Q: The site on bacterial chloramphenicol acetyltransferase mixes exposed hydrophobic side chains, a strand edge and charges of both signs. How can a 91-residue minibinder cover the greasy parts while satisfying the polar groups beside them?

The target is: MPVEIGKTDPSILPGVHIGDGAIIGANSVVGKSIAPYAVAVGNPCREIRKRFDEETISRLLEIRWWDWEEERVFDNLLALSGGRLNDLK

The starting binder is: QSFRERLEEEARRTARLLGRPYPFVVEEEAADGPEIDEDSPEVRKAMLKAFAAALSAWLSYAKRGERPSSIVVAVRDEDGELILRMRFRLQ

Backbone model:
């Protein structure tokens, strides 16, 4: 689930995979795959940080909340958005 | 209540729970994105993913004292094809 910030879409080259939960900066040129939950910007696009600590990212990838039923996601929106996995219902 | 209206209600609820001002308006500005069909289960899932990502990004930027003018979320399938693009304008 790539996220783009700003008004202009990034350019993503063919064959590049954007990991679940990654944030790609506006006007970035993505020439190589981006790790899950990475924040990546620039031309060439490079990871500048992760959204959450490694443990939290691993747990988010294990629970695969993007596959949950709609109502379950709504009920947990704050916890999912903030990476507060101990608050999940 | 439309699915979009429900998303905005949850954004306001989230802001209240965090003790922060309501951060953004959900907009349907899809520059090059496909037409959004709220009755499609695939599209509803994508909209929910986009909304969760926008909230998460906003929280991350707020913690760093940063304030982008908007957050645009593109949701793509496994092949990289665009499912939708949503703009969240920050107030």
């Amino acid at each position: 689930m790539p996220v783009e910030i700003g008004k202009t879409d990034p350019s993503i080259l063919p064959g590049v995979h954007i990991g679940d939960g990654a944030i790609i900066g506006a006007n970035s040129v993505v020439g190589k795959s981006i790790a899950p939950y990475a924040v990546a910007v620039g031309n060439p696009c490079r990871e500048i940080r992760k959204r959450f600590d490694e443990e939290t990212i691993s747990r988010l990838l294990e629970i695969r909340w993007w596959d949950w039923e709609e109502e379950r996601v709504f009920d947990n929106l704050l916890a999912l958005s903030g990476g507060r996995l101990n608050d999940l219902k | 209540q439309s699915f979009r209206e429900r998303l905005e209600e949850e954004a306001r609820r989230t802001a209240r729970l965090l003790g922060r001002p309501y951060p953004f308006v959900v907009e349907e500005e899809a520059a090059d994105g496909p037409e959004i069909d709220e009755d499609s289960p695939e599209v509803r899932k994508a909209m929910l993913k986009a909304f969760a990502a926008a909230l998460s990004a906003w929280l991350s930027y707020a913690k760093r004292g940063e304030r982008p003018s908007s957050i645009v979320v593109a949701v793509r399938d496994e092949d990289g094809e665009l499912i939708l693009r949503m703009r969240f304008r920050l107030q």

A: Each trial tests changes to the binder against the template, the best design so far, and only an improvement is carried forward. All structures and binding outcomes here are computed, not measured.

Q: The first trial changes Arg6 to Gln, Lys49 to Met and Leu55 to Val. On the target, Arg6 touches Glu71 and Phe74, Lys49 touches Met1, Trp65 and Trp66, and Leu55 grazes Ser81. Which way does predicted affinity move?

A: Nowhere; it stays put. Gln6 loses the salt bridge to target Glu71, Met49 keeps lysine's packing partners, and Val55 meets target Ser81. Gains and losses may cancel.

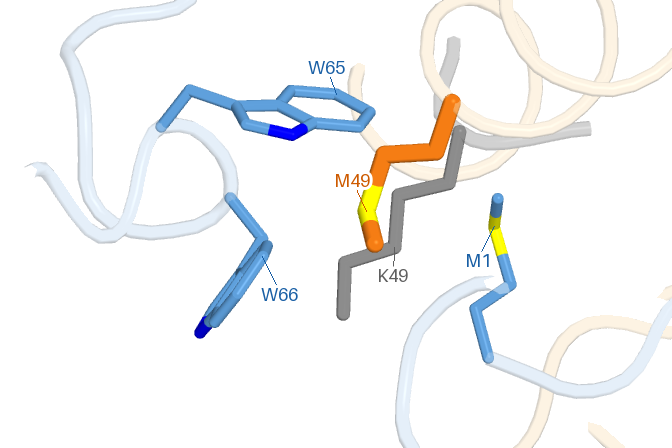
Lys49 to Met beside target Met1, Trp65 and Trp66, with the old side chain gray, the new one orange and target residues blue. The close-ups each come from a single predicted structure, whose polar contacts are dashed; the text follows the consensus of the predictions, so the two can differ.

Q: Next come Phe51 to Tyr, Ser56 to Lys and Val73 to Leu. Phe51 and Val73 rest on target Leu77 and Val3, while Ser56 hydrogen-bonds to target Arg51 and Ser81. Claim: this variant binds better. Agree or disagree?

A: Disagree; it is predicted to bind worse. No reliable binding arrangement emerges, so repulsion between Lys56 and target Arg51 is only a guess.

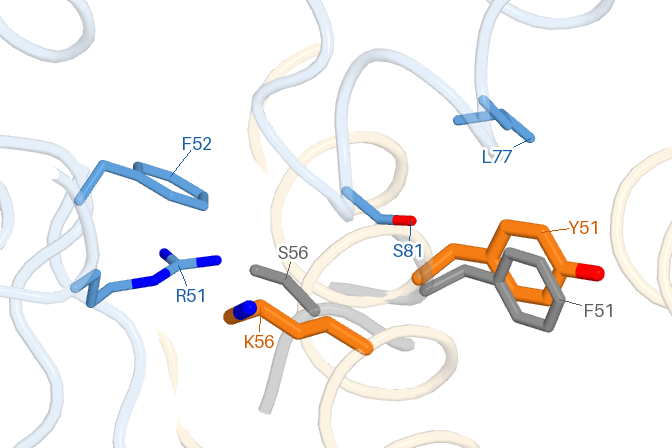
Ser56 to Lys and Phe51 to Tyr near target Arg51, Leu77 and Ser81.

Q: Rate Ala52 to Asp, Val72 to Pro and Ile83 to Leu: helps, hurts or neutral? Ala52 touches target Trp65 and Ser81, Val72 touches target Glu4 and Gly6, and Ile83 has no steady partner.

A: Helps, by prediction, and all three enter the template. Asp52 forms a salt bridge with target Arg51, Pro72 makes a backbone hydrogen bond with target Gly6, and Leu83 reaches target Met1. The charge pair plausibly matters, but no change is isolated.

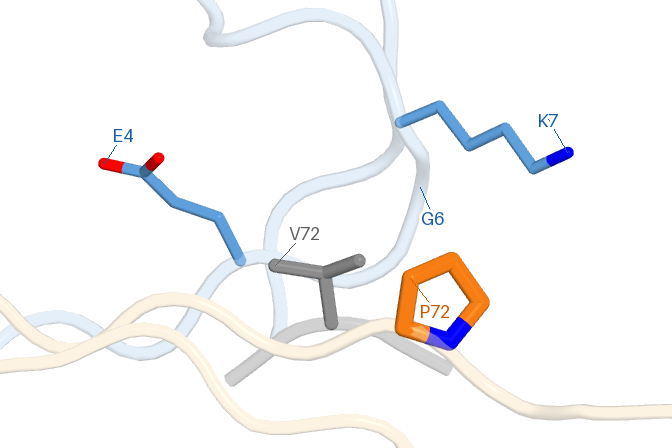
Val72 to Pro beside target Glu4, Gly6 and Lys7.

Q: Binder Lys49 touches target Met1 and Trp66 and pairs with Asp20; binder Ala53 lies against target Val3 and Ile23. Where does affinity go with Lys49 to Ala and Ala53 to Thr?

A: Downward, in the model. Ala49 loses the salt bridge and most packing, while Thr53 adds target Ile5. Either the lost reach or crowding by threonine could be responsible.

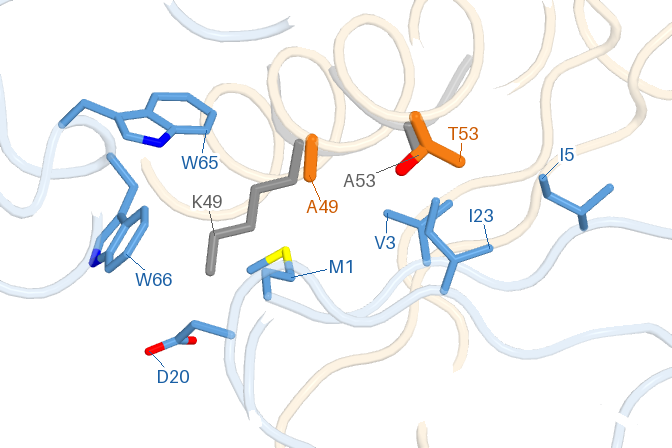
Ala53 to Thr and Lys49 to Ala near target Met1, Val3, Asp20 and Ile23.

Q: Binder Glu10 leans on target Phe74, and binder Asp77 skims target Pro2. Claim: Glu10 to Asp with Asp77 to Tyr beats the template. Agree?

A: Disagree; predicted binding is about equal. Asp10 still reaches target Phe74 and Tyr77 finds no lasting partner, so the interface probably notices little.

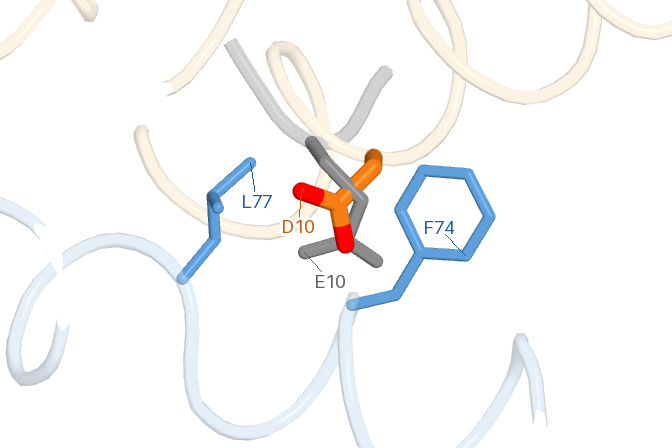
Glu10 to Asp beside target Phe74 and Leu77.

Q: Rate Ala53 to Asp, Leu55 to Val and Ser56 to Gln. Ala53 contacts target Val3 and Ile23, Leu55 contacts target Leu78 and Ser81, and Ser56 now only brushes target Ile23, Arg51 and Ser81.

A: Hurts badly in the prediction, which cannot place the binder with confidence. Burying aspartate's charge against hydrophobic residues is a plausible cause, though Gln56 may also crowd the site.

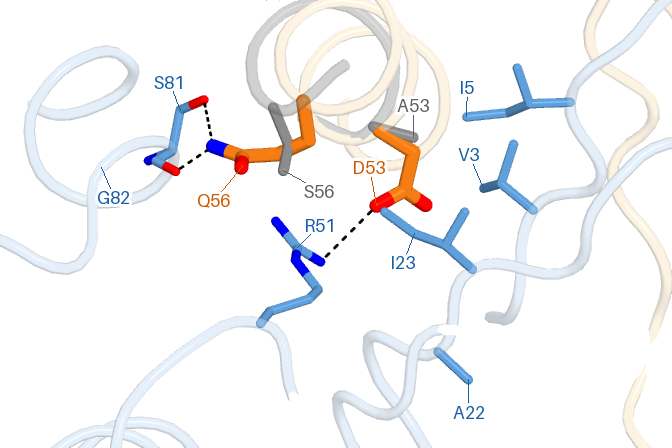
Ala53 to Asp and Ser56 to Gln near target Val3, Ile23, Arg51 and Ser81.

Q: Binder Leu18 and Phe51 sit against target Leu78 and Leu77, respectively. Which way does affinity move with Leu18 to His and Phe51 to Leu?

A: It is predicted to stay put. Both replacements keep their partners, suggesting that position 51 needs no aromatic ring.

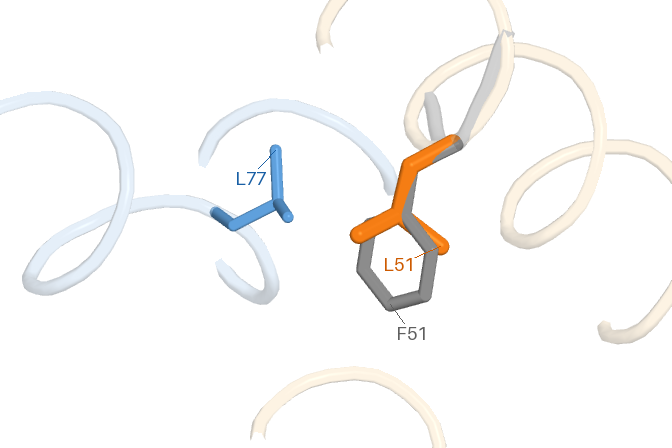
Phe51 to Leu beside target Leu77.

Q: Take Glu42 to Gln, Phe51 to Ala and Pro72 to Glu. Glu42 grazes target Met1, Phe51 covers target Leu77, and Pro72 meets target Gly6 and Lys7. Claim: binding improves. Agree?

A: Disagree; it is computed to be about equal. Gln42 has no steady contact and Ala51 hardly reaches target Leu77. Glu72 keeps the bond to target Gly6, probably because that depends on the backbone.

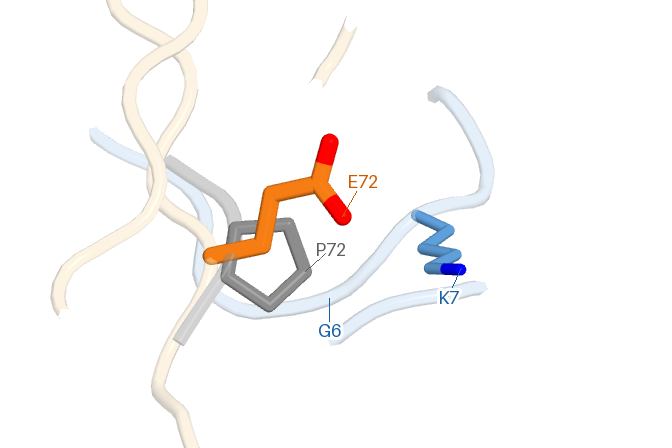
Pro72 to Glu beside target Gly6 and Lys7.

Q: Rate Glu42 to Arg and Lys45 to His. Glu42 skims target Met1, and Lys45 forms a salt bridge with target Asp67.

A: Hurts predicted binding. Arg42 remains peripheral, and His45 trades the salt bridge for contacts with target Met1 and Trp66, while binder Lys49 loses that tryptophan. The new contacts apparently fail to repay the losses.

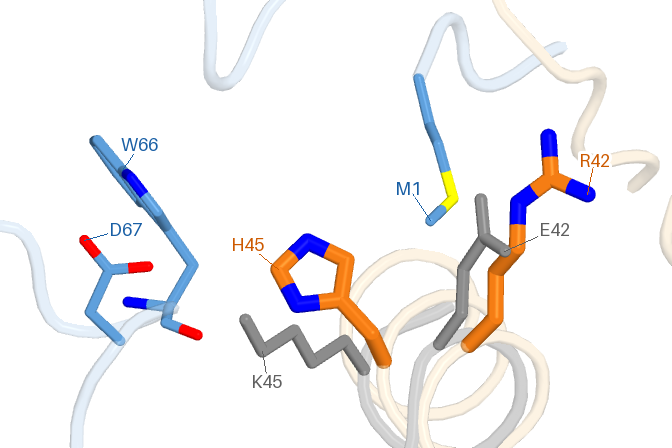
Lys45 to His and Glu42 to Arg near target Met1, Trp66 and Asp67.

Q: Where does affinity go with Glu10 to Tyr, Asp52 to Asn and Arg76 to Asn? Glu10 touches target Phe74, Asp52 pairs with target Arg51, and Arg76 pairs with target Glu4 and Asp9.

A: Sharply downward, as modelled. The asparagines make hydrogen bonds but lose the salt bridges, Tyr10 bonds to target Glu70, and the binder shifts. Lost charge pairing is a likely contributor, though tyrosine's bulk may matter too.

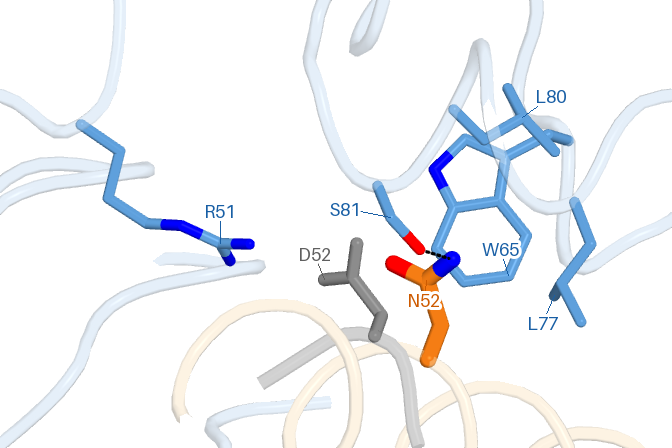
Asp52 to Asn near target Arg51, Trp65 and Ser81.

Q: Binder Arg44 pairs with target Glu70, and binder Ala74 shares a backbone hydrogen bond with target Glu4. Claim: Arg44 to Ile with Ala74 to Lys binds better. Agree?

A: Disagree; expected binding is weaker. Ile44 touches target Glu70 without balancing its charge. Lys74 gains a salt bridge to target Asp9 as binder Arg85 loses its own, so that gain may be merely a swap.

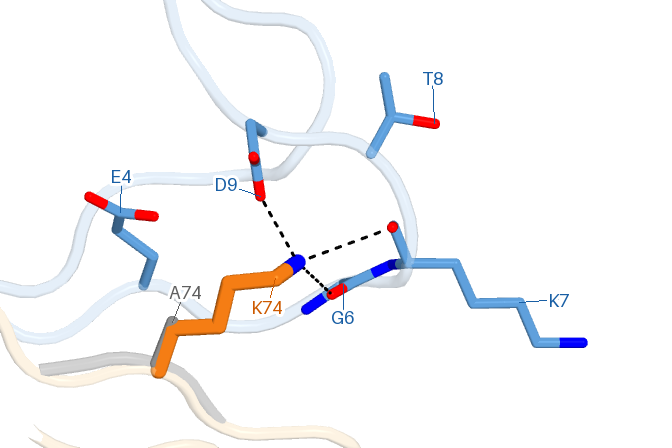
Ala74 to Lys beside target Glu4, Gly6, Lys7 and Asp9.

Q: Rate Ala57 to Leu and Ser60 to Glu. The old residues scarcely reach target Ile5 and Arg49, respectively.

A: Helps, the prediction says, and both join the template. Leu57 nestles against target Ile5 and Ile23, and Glu60 forms a salt bridge with target Arg49. Each longer side chain seems to close a gap with matching chemistry, though their shares are unknown.

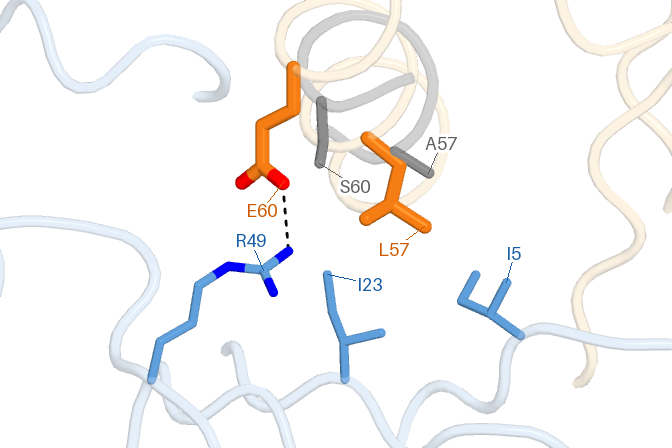
Ala57 to Leu and Ser60 to Glu near target Ile5, Ile23 and Arg49.

Q: Binder Glu10 rests on target Phe74, while binder Thr14 just brushes target Leu78. Which way does affinity move with Glu10 to Ala and Thr14 to Ile?

A: Upward, by prediction, making this the template. Ala10 keeps its partner, Ile14 presses against target Leu78, and binder Arg6 pairs with target Glu70. Better coverage of the hydrophobic patch probably helps.

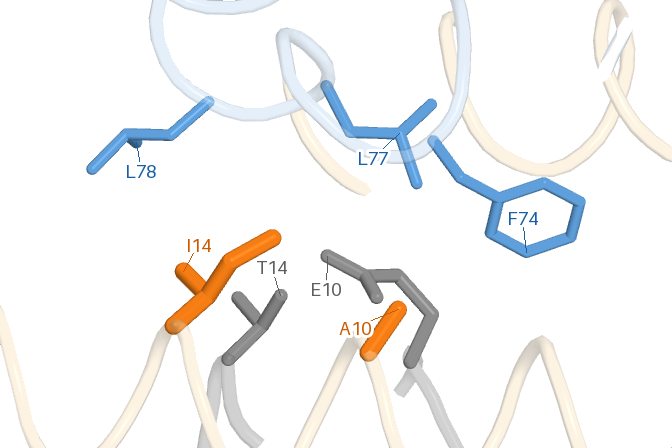
Glu10 to Ala and Thr14 to Ile near target Phe74, Leu77 and Leu78.

Q: Binder Ala10 contacts target Phe74, and binder Glu42 now lies against target Met1. Claim: Ala10 to Glu with Glu42 to Val is a better binder. Agree?

A: Disagree; the prediction is about equal. Glu10 touches target Phe74 and Leu77, while Val42 grazes target Met1. Restoring glutamate seems harmless, which hints that Ile14 drives the previous gain, although the accompanying change prevents a clean comparison.

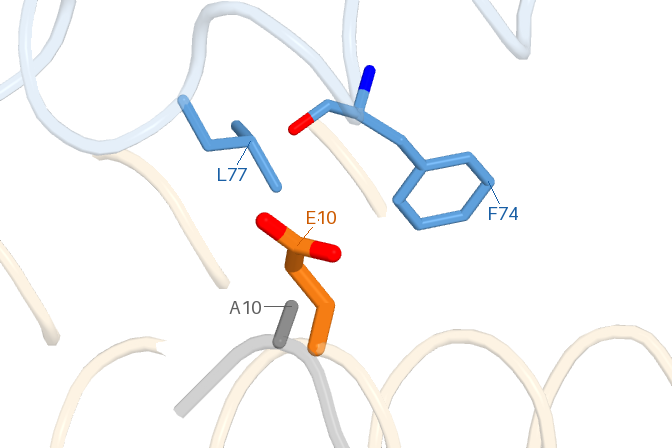
Ala10 to Glu beside target Phe74 and Leu77.

Q: Rate Arg13 to Leu and Ser56 to Glu. Arg13 hydrogen-bonds to the backbone of target Phe74, and Ser56 to target Arg51 and the backbone of Ser81.

A: Hurts greatly, as computed. Leu13 loses steady contact, and Glu56 forms salt bridges with target Arg49 and Arg51, so the contacts alone hardly explain such a fall. Every larger residue tried at 56 appears in a losing variant, suggesting that serine's small size matters.

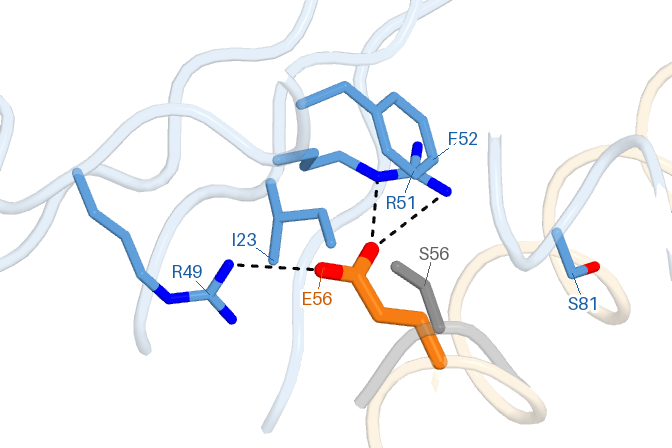
Ser56 to Glu near target Arg49, Arg51 and Ser81.

Q: Where does affinity go with Asp52 to His, Glu60 to Leu and Pro72 to Ile? The two acids pair with target Arg51 and Arg49, and Pro72 bonds to target Gly6.

A: Downward, in the model. His52 hydrogen-bonds to target Arg51, Leu60 lies along target Arg49, and Ile72 keeps the backbone bond. Both salt bridges vanish, which probably outweighs the added packing.

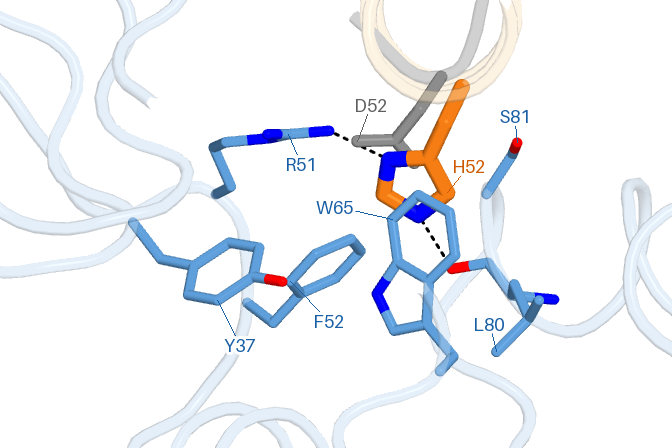
Asp52 to His near target Arg51, Trp65, Leu80 and Ser81.

Q: Consider Leu7 to Val, Asp52 to Val and Glu60 to Trp. Leu7 touches target Phe74, and the acids hold those same arginines. Claim: this improves on the template. Agree?

A: Disagree; predicted binding is worse. Val7 keeps its partner, Val52 meets target Trp65 and Leu80, and Trp60 covers target Arg49. Hydrophobic contact again seems a poor substitute for charge pairing.

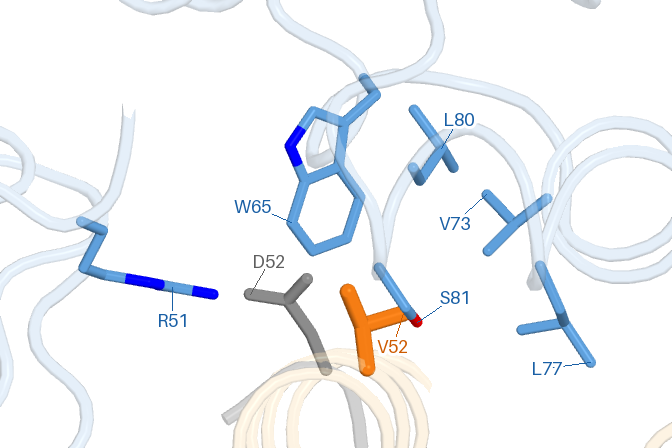
Asp52 to Val near target Arg51, Trp65 and Leu80.

Q: Rate Leu18 to Ile and Glu42 to Asn. The old residues contact target Leu78 and Met1, respectively.

A: Neutral, by prediction. Ile18 provides similar hydrophobic contact, and Asn42 loosens a contact that probably contributes little.

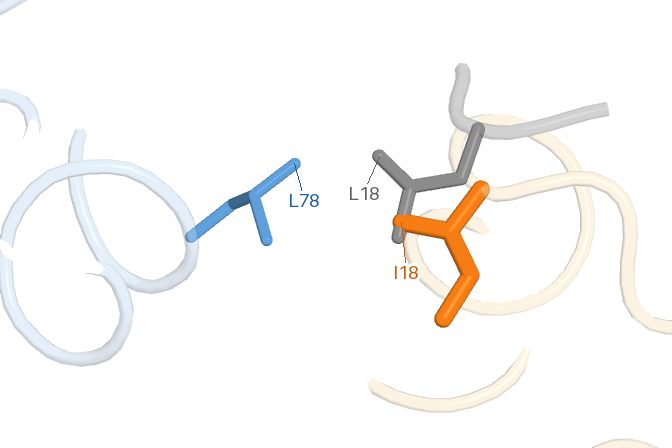
Leu18 to Ile beside target Leu78.

Q: Which way does affinity move with Phe51 to Tyr, Lys63 to Arg and Pro72 to Val? Phe51 rests on target Leu77, Lys63 has no steady partner, and Pro72 both packs against and bonds to target Gly6.

A: Downward, as predicted. Tyr51 keeps its partner, Arg63 finds none, and Val72 retains the bond but loses the packing. The contacts give no clear cause, although tyrosine at 51 appears in two losing variants and its hydroxyl may be costly to bury.

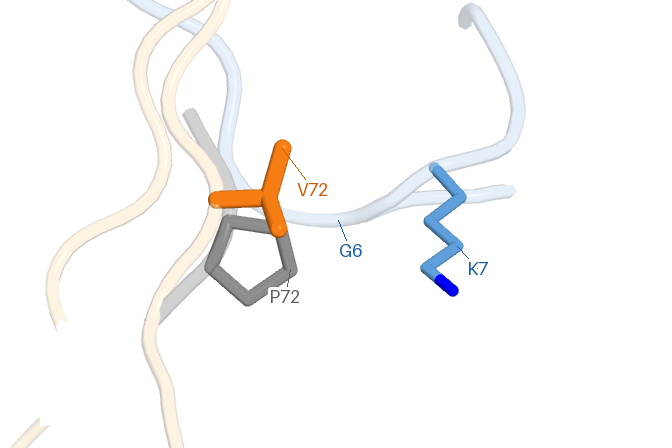
Pro72 to Val beside target Gly6 and Lys7.

Q: Which design is best overall?

A: The one carrying Glu10 to Ala, Thr14 to Ile, Ala52 to Asp, Ala57 to Leu, Ser60 to Glu, Val72 to Pro and Ile83 to Leu. It is predicted to bind far better than the start, with a confidently modelled interface.

Its sequence is: QSFRERLEEAARRIARLLGRPYPFVVEEEAADGPEIDEDSPEVRKAMLKAFDAALSLWLEYAKRGERPSSIPVAVRDEDGELLLRMRFRLQ

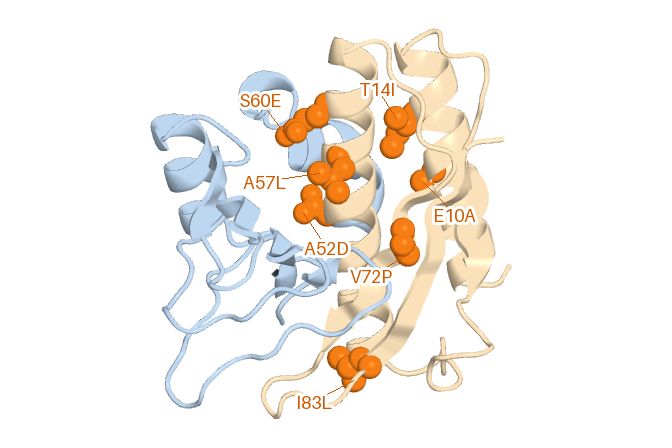
The final complex, with the target pale blue, the binder pale orange and side chains that differ from the start as orange spheres.

Q: So what does this target want from a binder?

A: The predictions favor acids at binder positions 52 and 60, facing target Arg51 and Arg49, and basic residues at 44, 76 and 85, facing target Glu70, Glu4 and Asp9. They favor hydrophobic cover too: binder Phe3, Leu7 and Leu48 around target Phe74, binder Ile14 on target Leu78, and binder Leu57 on target Ile5 and Ile23. Backbone hydrogen bonds from binder positions 72, 74 and 76 secure the target's strand edge.

Binder positions 18 and 42 appear fairly tolerant, and 51 accepts smaller hydrophobic residues. Because the changes come in groups, single-position lessons remain inferences. Still, the predictions favor keeping Ala53 and Ser56 small, retaining the lysines at 45 and 49, and avoiding tyrosine at 51 or the exchange of the central salt bridges for extra packing.